User: How does a small helical protein cover a greasy patch rimmed with mostly acidic side chains? That is the problem posed by this site on a DeoR/GlpR family transcription regulator from Aeromonas.

Target: MALINPGDIIMLDASSTCWYLAEALPDISMTVITNSFRNVLSLAVKKNIKTIAIGGEYSEKYAAFVGTIASGNISQYRVDTLFFSCAAYSKGSGVWENNEINASTKKVMLASARQKVLLADTRKENRSGIVRICQFNDVDVILTEKDENNIRQLSRYKK

Starting 65-residue minibinder: MSPEEEMEEIVSMRRIVLAVIKRSFPPRLEDEPLEEAKARFFRELRKASDHAGFLRDFVELYFRQ

Backbone model:
């Protein structure tokens, strides 16, 4: 099953993994919403992608727009699929971030999406962070570096 | 973080992205020779990106696996 279909509305967080995804997206009809400065630059040259930049207070550390205004703008969208990363995840304890700024933004992104796709290195598995952004069961699909060799239907998180 | 750990993270991120792209955009046409598939896929990605070096590496990884 495809994670992205022509005409879909997707949201990308400001992680480096999502930036590499933005770079690799083919120039086909879709809408991409993001608060990441780098993601906007990568996507804006793609003629068939409608890029919606979320504004707010700029964070140099994340090269991204954050804060109450950014979260308010994110909350006005309903997207088909969110691609996001995390600092840590565990089936028993949830999906985690290491700072409140990232956590606050991602919670709003998670609330805006019908399908939630976690992109995470397996080294983050079975760890916790400072702020839980969702339960593990809230994630519809997890993709790790071990899944790149599987062209067939990837395993979904059960439950 | 050591340089080795930083490299491993970059490779990991690229592999994760490859998984997303392979699952969503399987561009190989039926009975298309491999080298033609690589060339066509690169041209389609290149229309959208200024990062030709990254795209060449990405295409090679896509079709070697």
């Amino acid at each position: 099953m495809a994670l992205i279909n022509p005409g879909d509305i997707i949201m990308l967080d400001a992680s480096s993994t999502c930036w590499y995804l933005a770079e690799a997206l083919p120039d086909i009809s879709m809408t991409v919403i993001t608060n990441s400065f780098r993601n906007v630059l990568s996507l804006a040259v793609k003629k068939n992608i409608k890029t919606i930049a979320i504004g707010g207070e700029y964070s140099e550390k994340y090269a991204a727009f954050v804060g109450t205004i950014a979260s308010g703008n994110i909350s006005q969208y309903r997207v088909d699929t969110l691609f996001f990363s995390c600092a840590a995840y565990s089936k028993g304890s949830g999906v985690w971030e290491n700072n409140e700024i990232n956590a606050s933004t991602k919670k709003v992104m998670l609330a805006s999406a019908r399908q939630k796709v976690l992109l995470a290195d397996t080294r983050k598995e079975n760890r916790s962070g400072i702020v839980r952004i969702c339960q593990f069961n809230d994630v519809d699909v997890i993709l790790t570096e071990k899944d790149e060799n599987n062209i067939r239907q990837l395993s979904r998180y059960k439950k | 973080m050591s340089p080795e750990e930083e490299m491993e993270e970059i490779v990991s991120m690229r592999r994760i992205v490859l998984a997303v792209i392979k699952r969503s955009f399987p561009p190989r046409l039926e009975d298309e020779p491999l080298e033609e598939a690589k060339a066509r896929f690169f041209r389609e990605l290149r229309k959208a990106s200024d990062h030709a070096g990254f795209l060449r590496d990405f295409v090679e990884l896509y079709f070697r696996q």

Advisor: It needs to bury nonpolar surface while accommodating the charges. Binder helix 1 lays I16 and V20 against a patch including target L119 and L143, while binder E8 and R15 pair with target R123 and E148. All structures and binding changes here are computed, with no measurement to confirm them.

User: Suppose the binder gets I10L+L45M. What happens to binding?

Advisor: Probably little change, so the starting design remains the current lead. L10 in helix 1 and M45 in helix 2 settle against target Y20 and A24, which the old residues only graze. Binder R23 loses its hydrogen bond to the backbone of target M1, perhaps offsetting that packing.

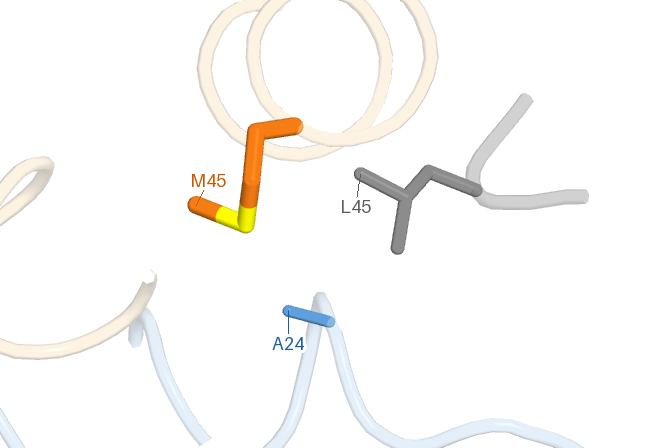
L45M near target A24, old binder overlaid on the new pose, with the old side chain gray, the new orange and target residues blue. These views use one predicted model apiece and draw its polar contacts as dashes; the description keeps to bonds found in a majority of the models.

User: Does binding get worse or better with E44F+E60Q?

Advisor: Better, most likely, and this mutant becomes the current lead. Neither position, in helices 2 and 3, holds a steady target contact before or after. Shedding negative charge might suit an acidic site, but the contacts offer no explanation.

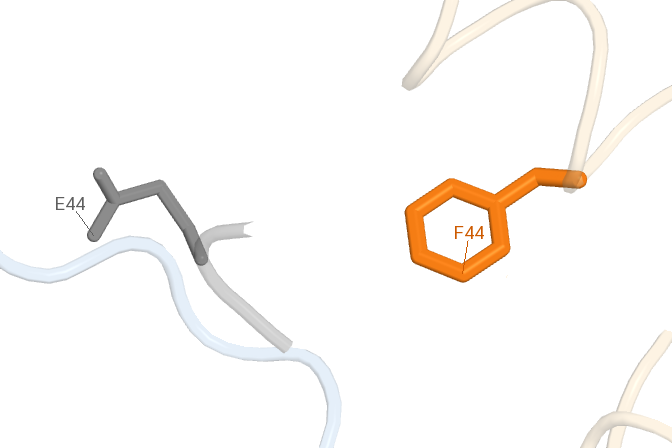
E44F, old binder overlaid, with no target residue close enough to draw.

User: Is R14A+F44E a poorer binder than the current lead?

Advisor: No, it is predicted to be far better and takes over, keeping Q60 and restoring E44. Neither position steadily touches the target, but binder I10 now packs on target Y20, and binder K38 on target E148. Alanine may stabilize helix 1 or let it seat differently, though the swaps cannot be credited separately.

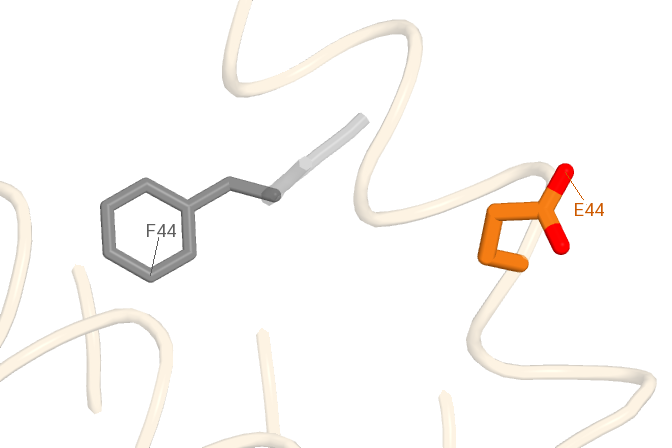
F44E, old binder overlaid, with no target residue close enough to draw.

User: Does F25M+A52G bind more tightly than the current lead?

Advisor: No, far less tightly, by prediction. The binder's loop residue F25 packs on target I4, P26 and I28; methionine moves toward target A2, N5 and P6 as the pose shifts. In helix 3, glycine gives up alanine's contacts with target W19, Y20 and E23. Either loss could matter.

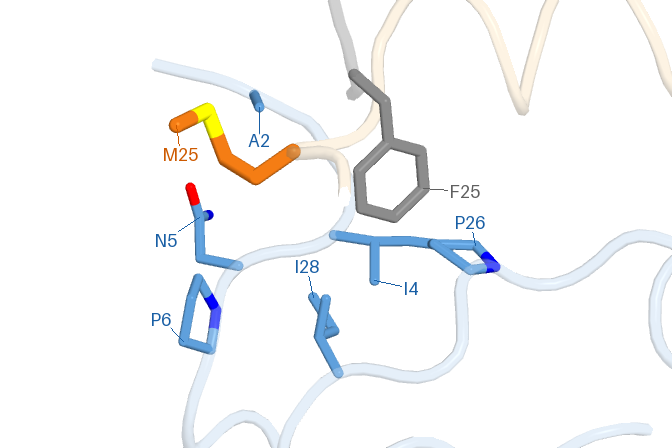
F25M with target A2, I4, N5, P6, P26 and I28.

User: Does K22F reduce binding?

Advisor: Yes, the predicted drop is large. K22 in helix 1 only brushes target E148. Phenylalanine packs on target L154, but the pose shifts and binder K38 loses its salt bridge to E148. A flexible cation seems to suit this acidic edge better than a ring.

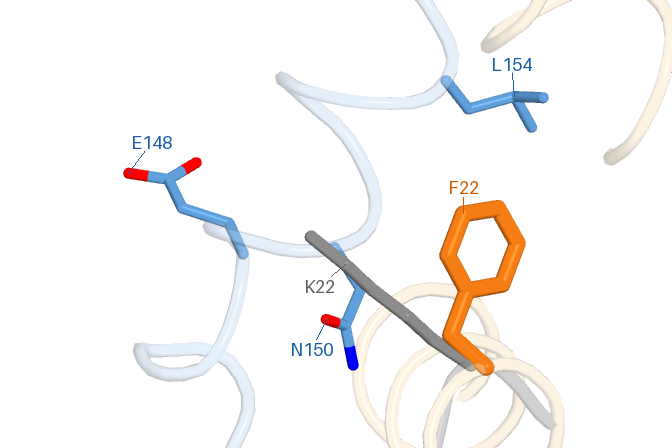
K22F with target E148, N150 and L154.

User: Suppose S12D+L55Y goes in. What then?

Advisor: Binding would probably weaken greatly. In helix 1, serine's hydrogen bond to target D121 gives way to a salt bridge with target R123, but the aspartate sits beside the like charge of target E145. In helix 3, tyrosine loses leucine's packing on target Y20 and A24.

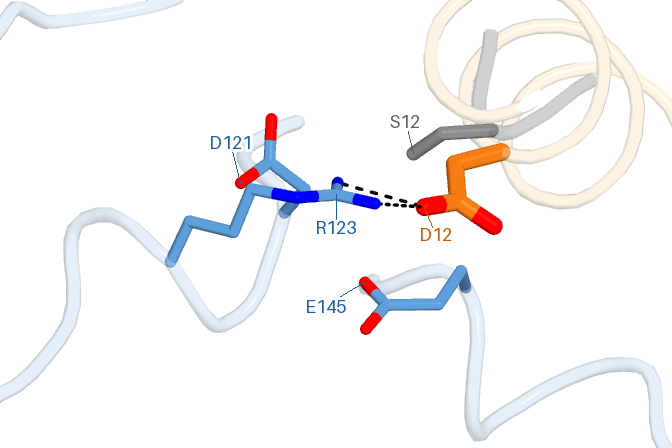
S12D with target D121, R123 and E145.

User: Worse or better with V17M?

Advisor: Much worse, most likely. V17 in helix 1 packs on target Y20 and L21. Methionine keeps both and reaches target A24, yet the pose shifts and binder K38's salt bridge breaks. The longer chain probably overfills a snug space.

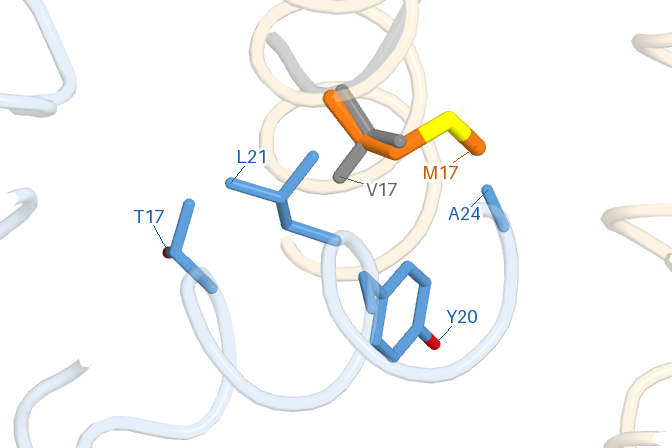
V17M with target T17, Y20, L21 and A24.

User: Is the A52P mutant a poorer binder?

Advisor: Yes, far poorer in the prediction. Alanine's packing on target W19, Y20 and E23 disappears, the pose moves, and binder R15 and K38 lose their salt bridges to target E148. Proline lacks a backbone NH and may distort helix 3.

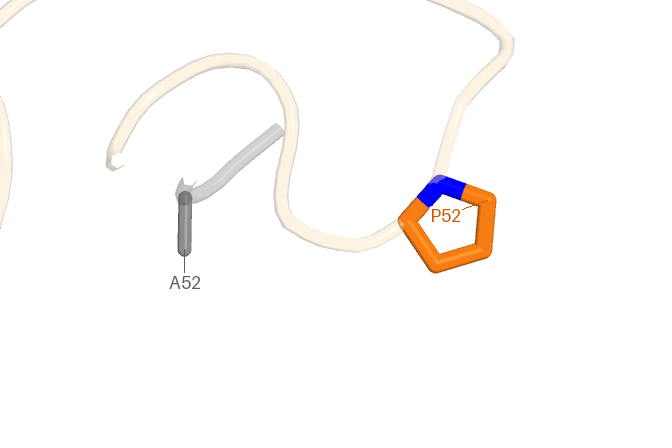
A52P, old binder overlaid, with no target residue close enough to draw.

User: Does L18R+L55W bind more tightly?

Advisor: No, it is expected to bind far less tightly. In the current lead, L18 in helix 1 rests on target E148, and L55 on target Y20 and A24. Tryptophan may be too bulky, but this mutant has no reliable pose from which to read new contacts.

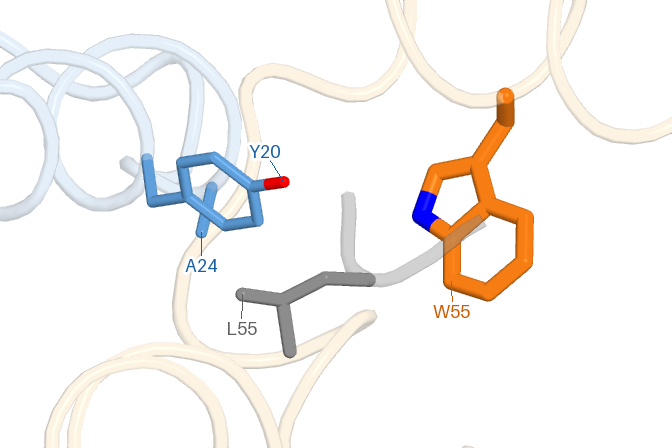
L55W laid onto the earlier pose, with target Y20 and A24.

User: Does M13T+R56V reduce binding?

Advisor: Yes, sharply, as modelled. In helix 1, the shorter threonine keeps target T17 and Y20 but loses methionine's contact with target S16. In helix 3, valine forfeits arginine's packing on target E23 and A24, and cannot replace its salt bridge to E23.

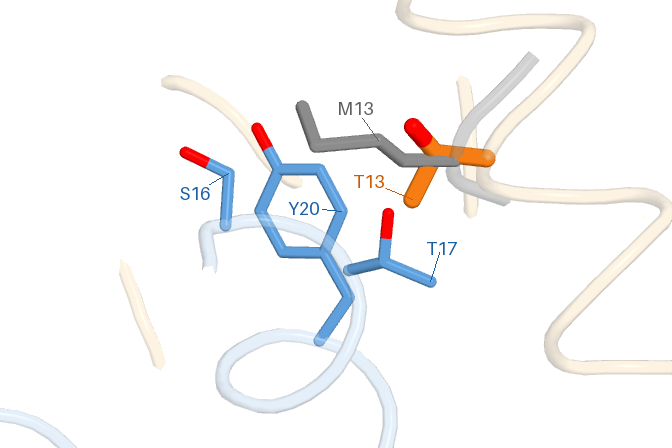
M13T with target S16, T17 and Y20.

User: What would E8G+L55R do to binding?

Advisor: It would probably weaken a great deal. E8 in helix 1 only grazes target R123 in the current lead, and glycine loses even that. Arginine drops leucine's packing on target Y20 and A24, and the pose shifts. That nonpolar surface is plausibly a poor home for a charge.

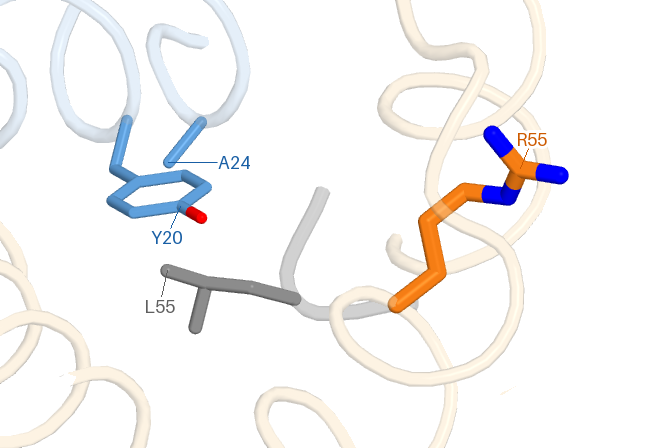
L55R with target Y20 and A24.

User: Is binding worse or better with E8R+L18V?

Advisor: Far worse, most likely. R8 packs against target R123, bringing positive charges together where repulsion is plausible. V18 still touches target E148 as leucine does, but binder K38 loses its salt bridge there.

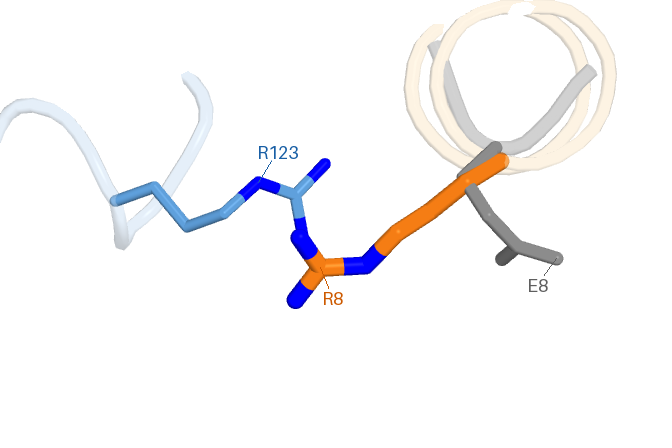
E8R with target R123.

User: Is R23I+A52V a poorer binder than the current lead?

Advisor: Yes, it is computed to be much poorer. At the end of helix 1, isoleucine keeps arginine's contact with target L3 and adds target A2 and L143. However, V52 loses alanine's hold on target W19, Y20 and E23, and binder L55 leaves Y20, suggesting that helix 3 sits less well.

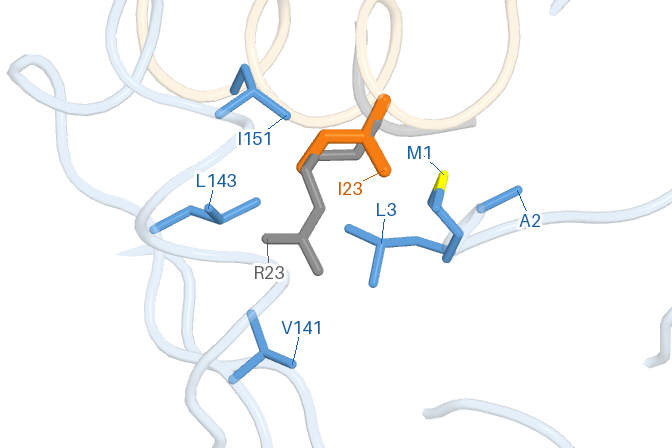
R23I with target M1, A2, L3, V141, L143 and I151.

User: Does I16V+A52S bind more tightly?

Advisor: No, much less tightly, the predictions say. Valine, a carbon shorter than isoleucine, keeps most of the helix 1 packing but loses target A120. Serine trades alanine's packing for a hydrogen bond to target E23, which may not repay the lost nonpolar contact.

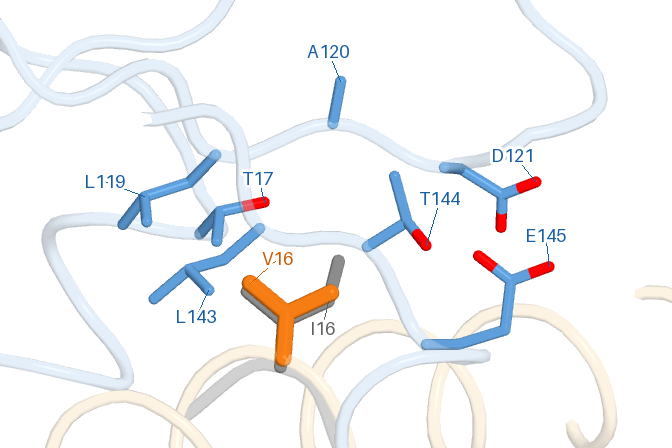
I16V with target T17, L119, A120, D121, L143, T144 and E145.

User: Does L18A+R56H reduce binding?

Advisor: Yes, a large reduction is predicted. Alanine no longer reaches target E148. Histidine, shorter than arginine and mostly neutral, loses the salt bridge to target E23 and the packing on target A24. Either swap could be responsible.

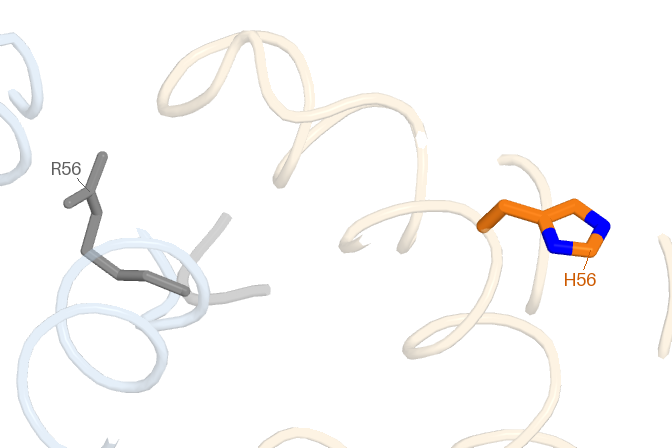
R56H, old binder overlaid, with no target residue close enough to draw.

User: Suppose A52V is introduced alone. What happens?

Advisor: Binding would likely weaken greatly, and no dependable pose emerges. Alanine's methyl nestles against target W19, Y20 and E23, where a branched side chain presumably cannot fit. This swap could therefore account for the R23I+A52V result by itself.

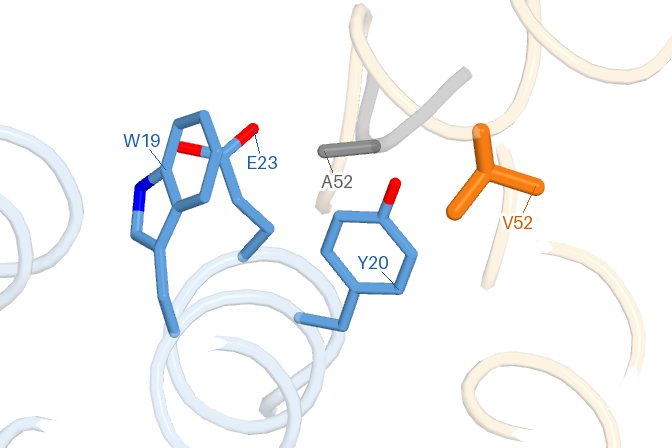
A52V with target W19, Y20 and E23.

User: Worse or better with R23Q+A52L?

Advisor: Most likely far worse. Q23 keeps arginine's packing on target L3, adds a backbone hydrogen bond to it and touches target L143. L52 has none of alanine's steady contacts, and binder L55 slips off target Y20, again consistent with crowding.

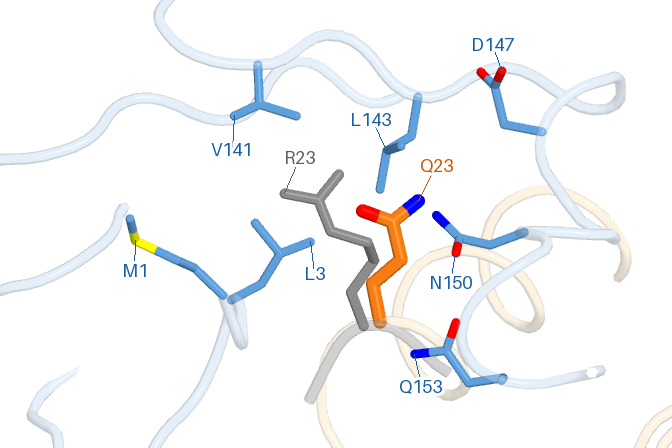
R23Q with target M1, L3, V141, L143, D147, N150 and Q153.

User: Is the K47E mutant a poorer binder?

Advisor: No, it is predicted to be better and becomes the current lead. Position 47 in helix 2 has no steady target contact with either residue. Elsewhere, binder E8 gains a salt bridge to target R123, while binder A19 leaves target L143. The effect seems indirect, and its cause is unclear.

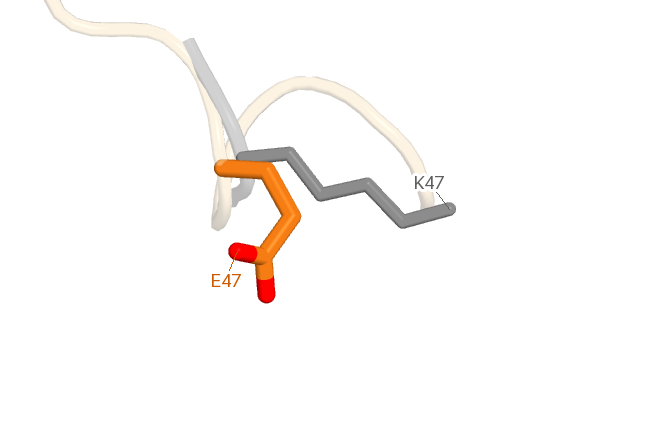
K47E, with no target residue close enough to draw.

User: Does V17L+A52D bind more tightly than that mutant?

Advisor: No, far less tightly, by prediction, and its pose is too uncertain to assign contacts. Leucine may crowd valine's place against target Y20 and L21, while aspartate would put a negative charge where alanine touches target E23.

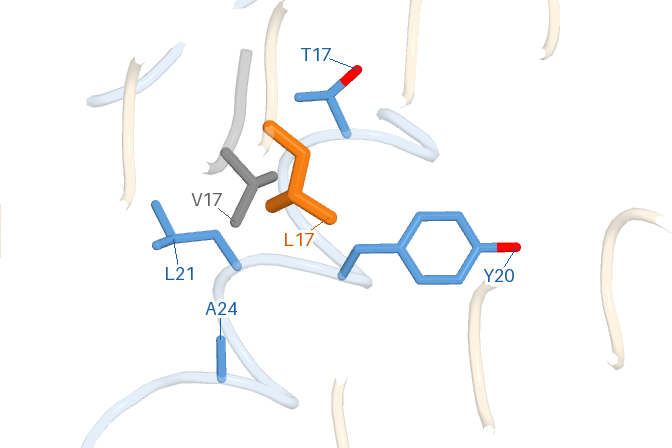
V17L with target T17, Y20, L21 and A24.

User: Which design comes out best, and what does this target want?

Advisor: The best carries R14A+K47E+E60Q, with a confidently modelled interface and predicted binding far better than the start. None of those positions steadily touches the target.

Final sequence: MSPEEEMEEIVSMARIVLAVIKRSFPPRLEDEPLEEAKARFFRELREASDHAGFLRDFVQLYFRQ

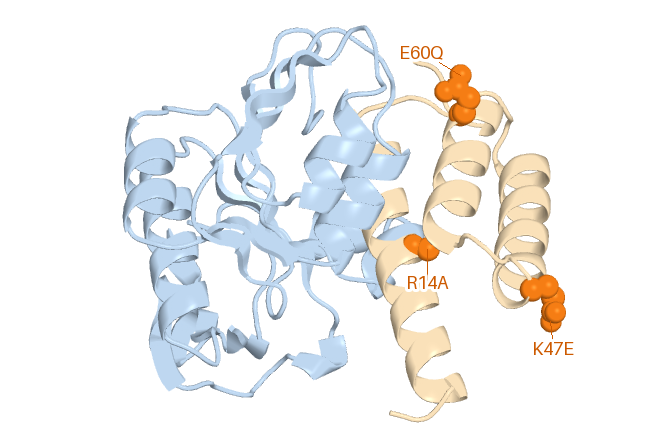
The final complex, target pale blue and binder pale orange, with side chains that differ from the start as orange spheres.

The predictions favor preserving a close nonpolar fit. On helix 1, that means I16 and V20 over the patch around target L119, M13 against target T17 and Y20, and a compact V17 against target Y20 and L21. Loop residue F25 covers target I4, P26 and I28. Helix 3 supplies tiny A52 against target W19, Y20 and E23, with aliphatic L55 alongside.

At the rim, they favor complementary polar groups: binder R15 and K38 for target E148, R56 for target E23, E8 for target R123, and a neutral S12 for target D121.

They disfavor lengthening binder V17, putting a ring at 22, or replacing A52, where every alternative tried appears in a much weaker predicted binder. Bulk or charge at 55, losing R56 and placing like charges together also look unfavorable, though that evidence comes only from paired swaps.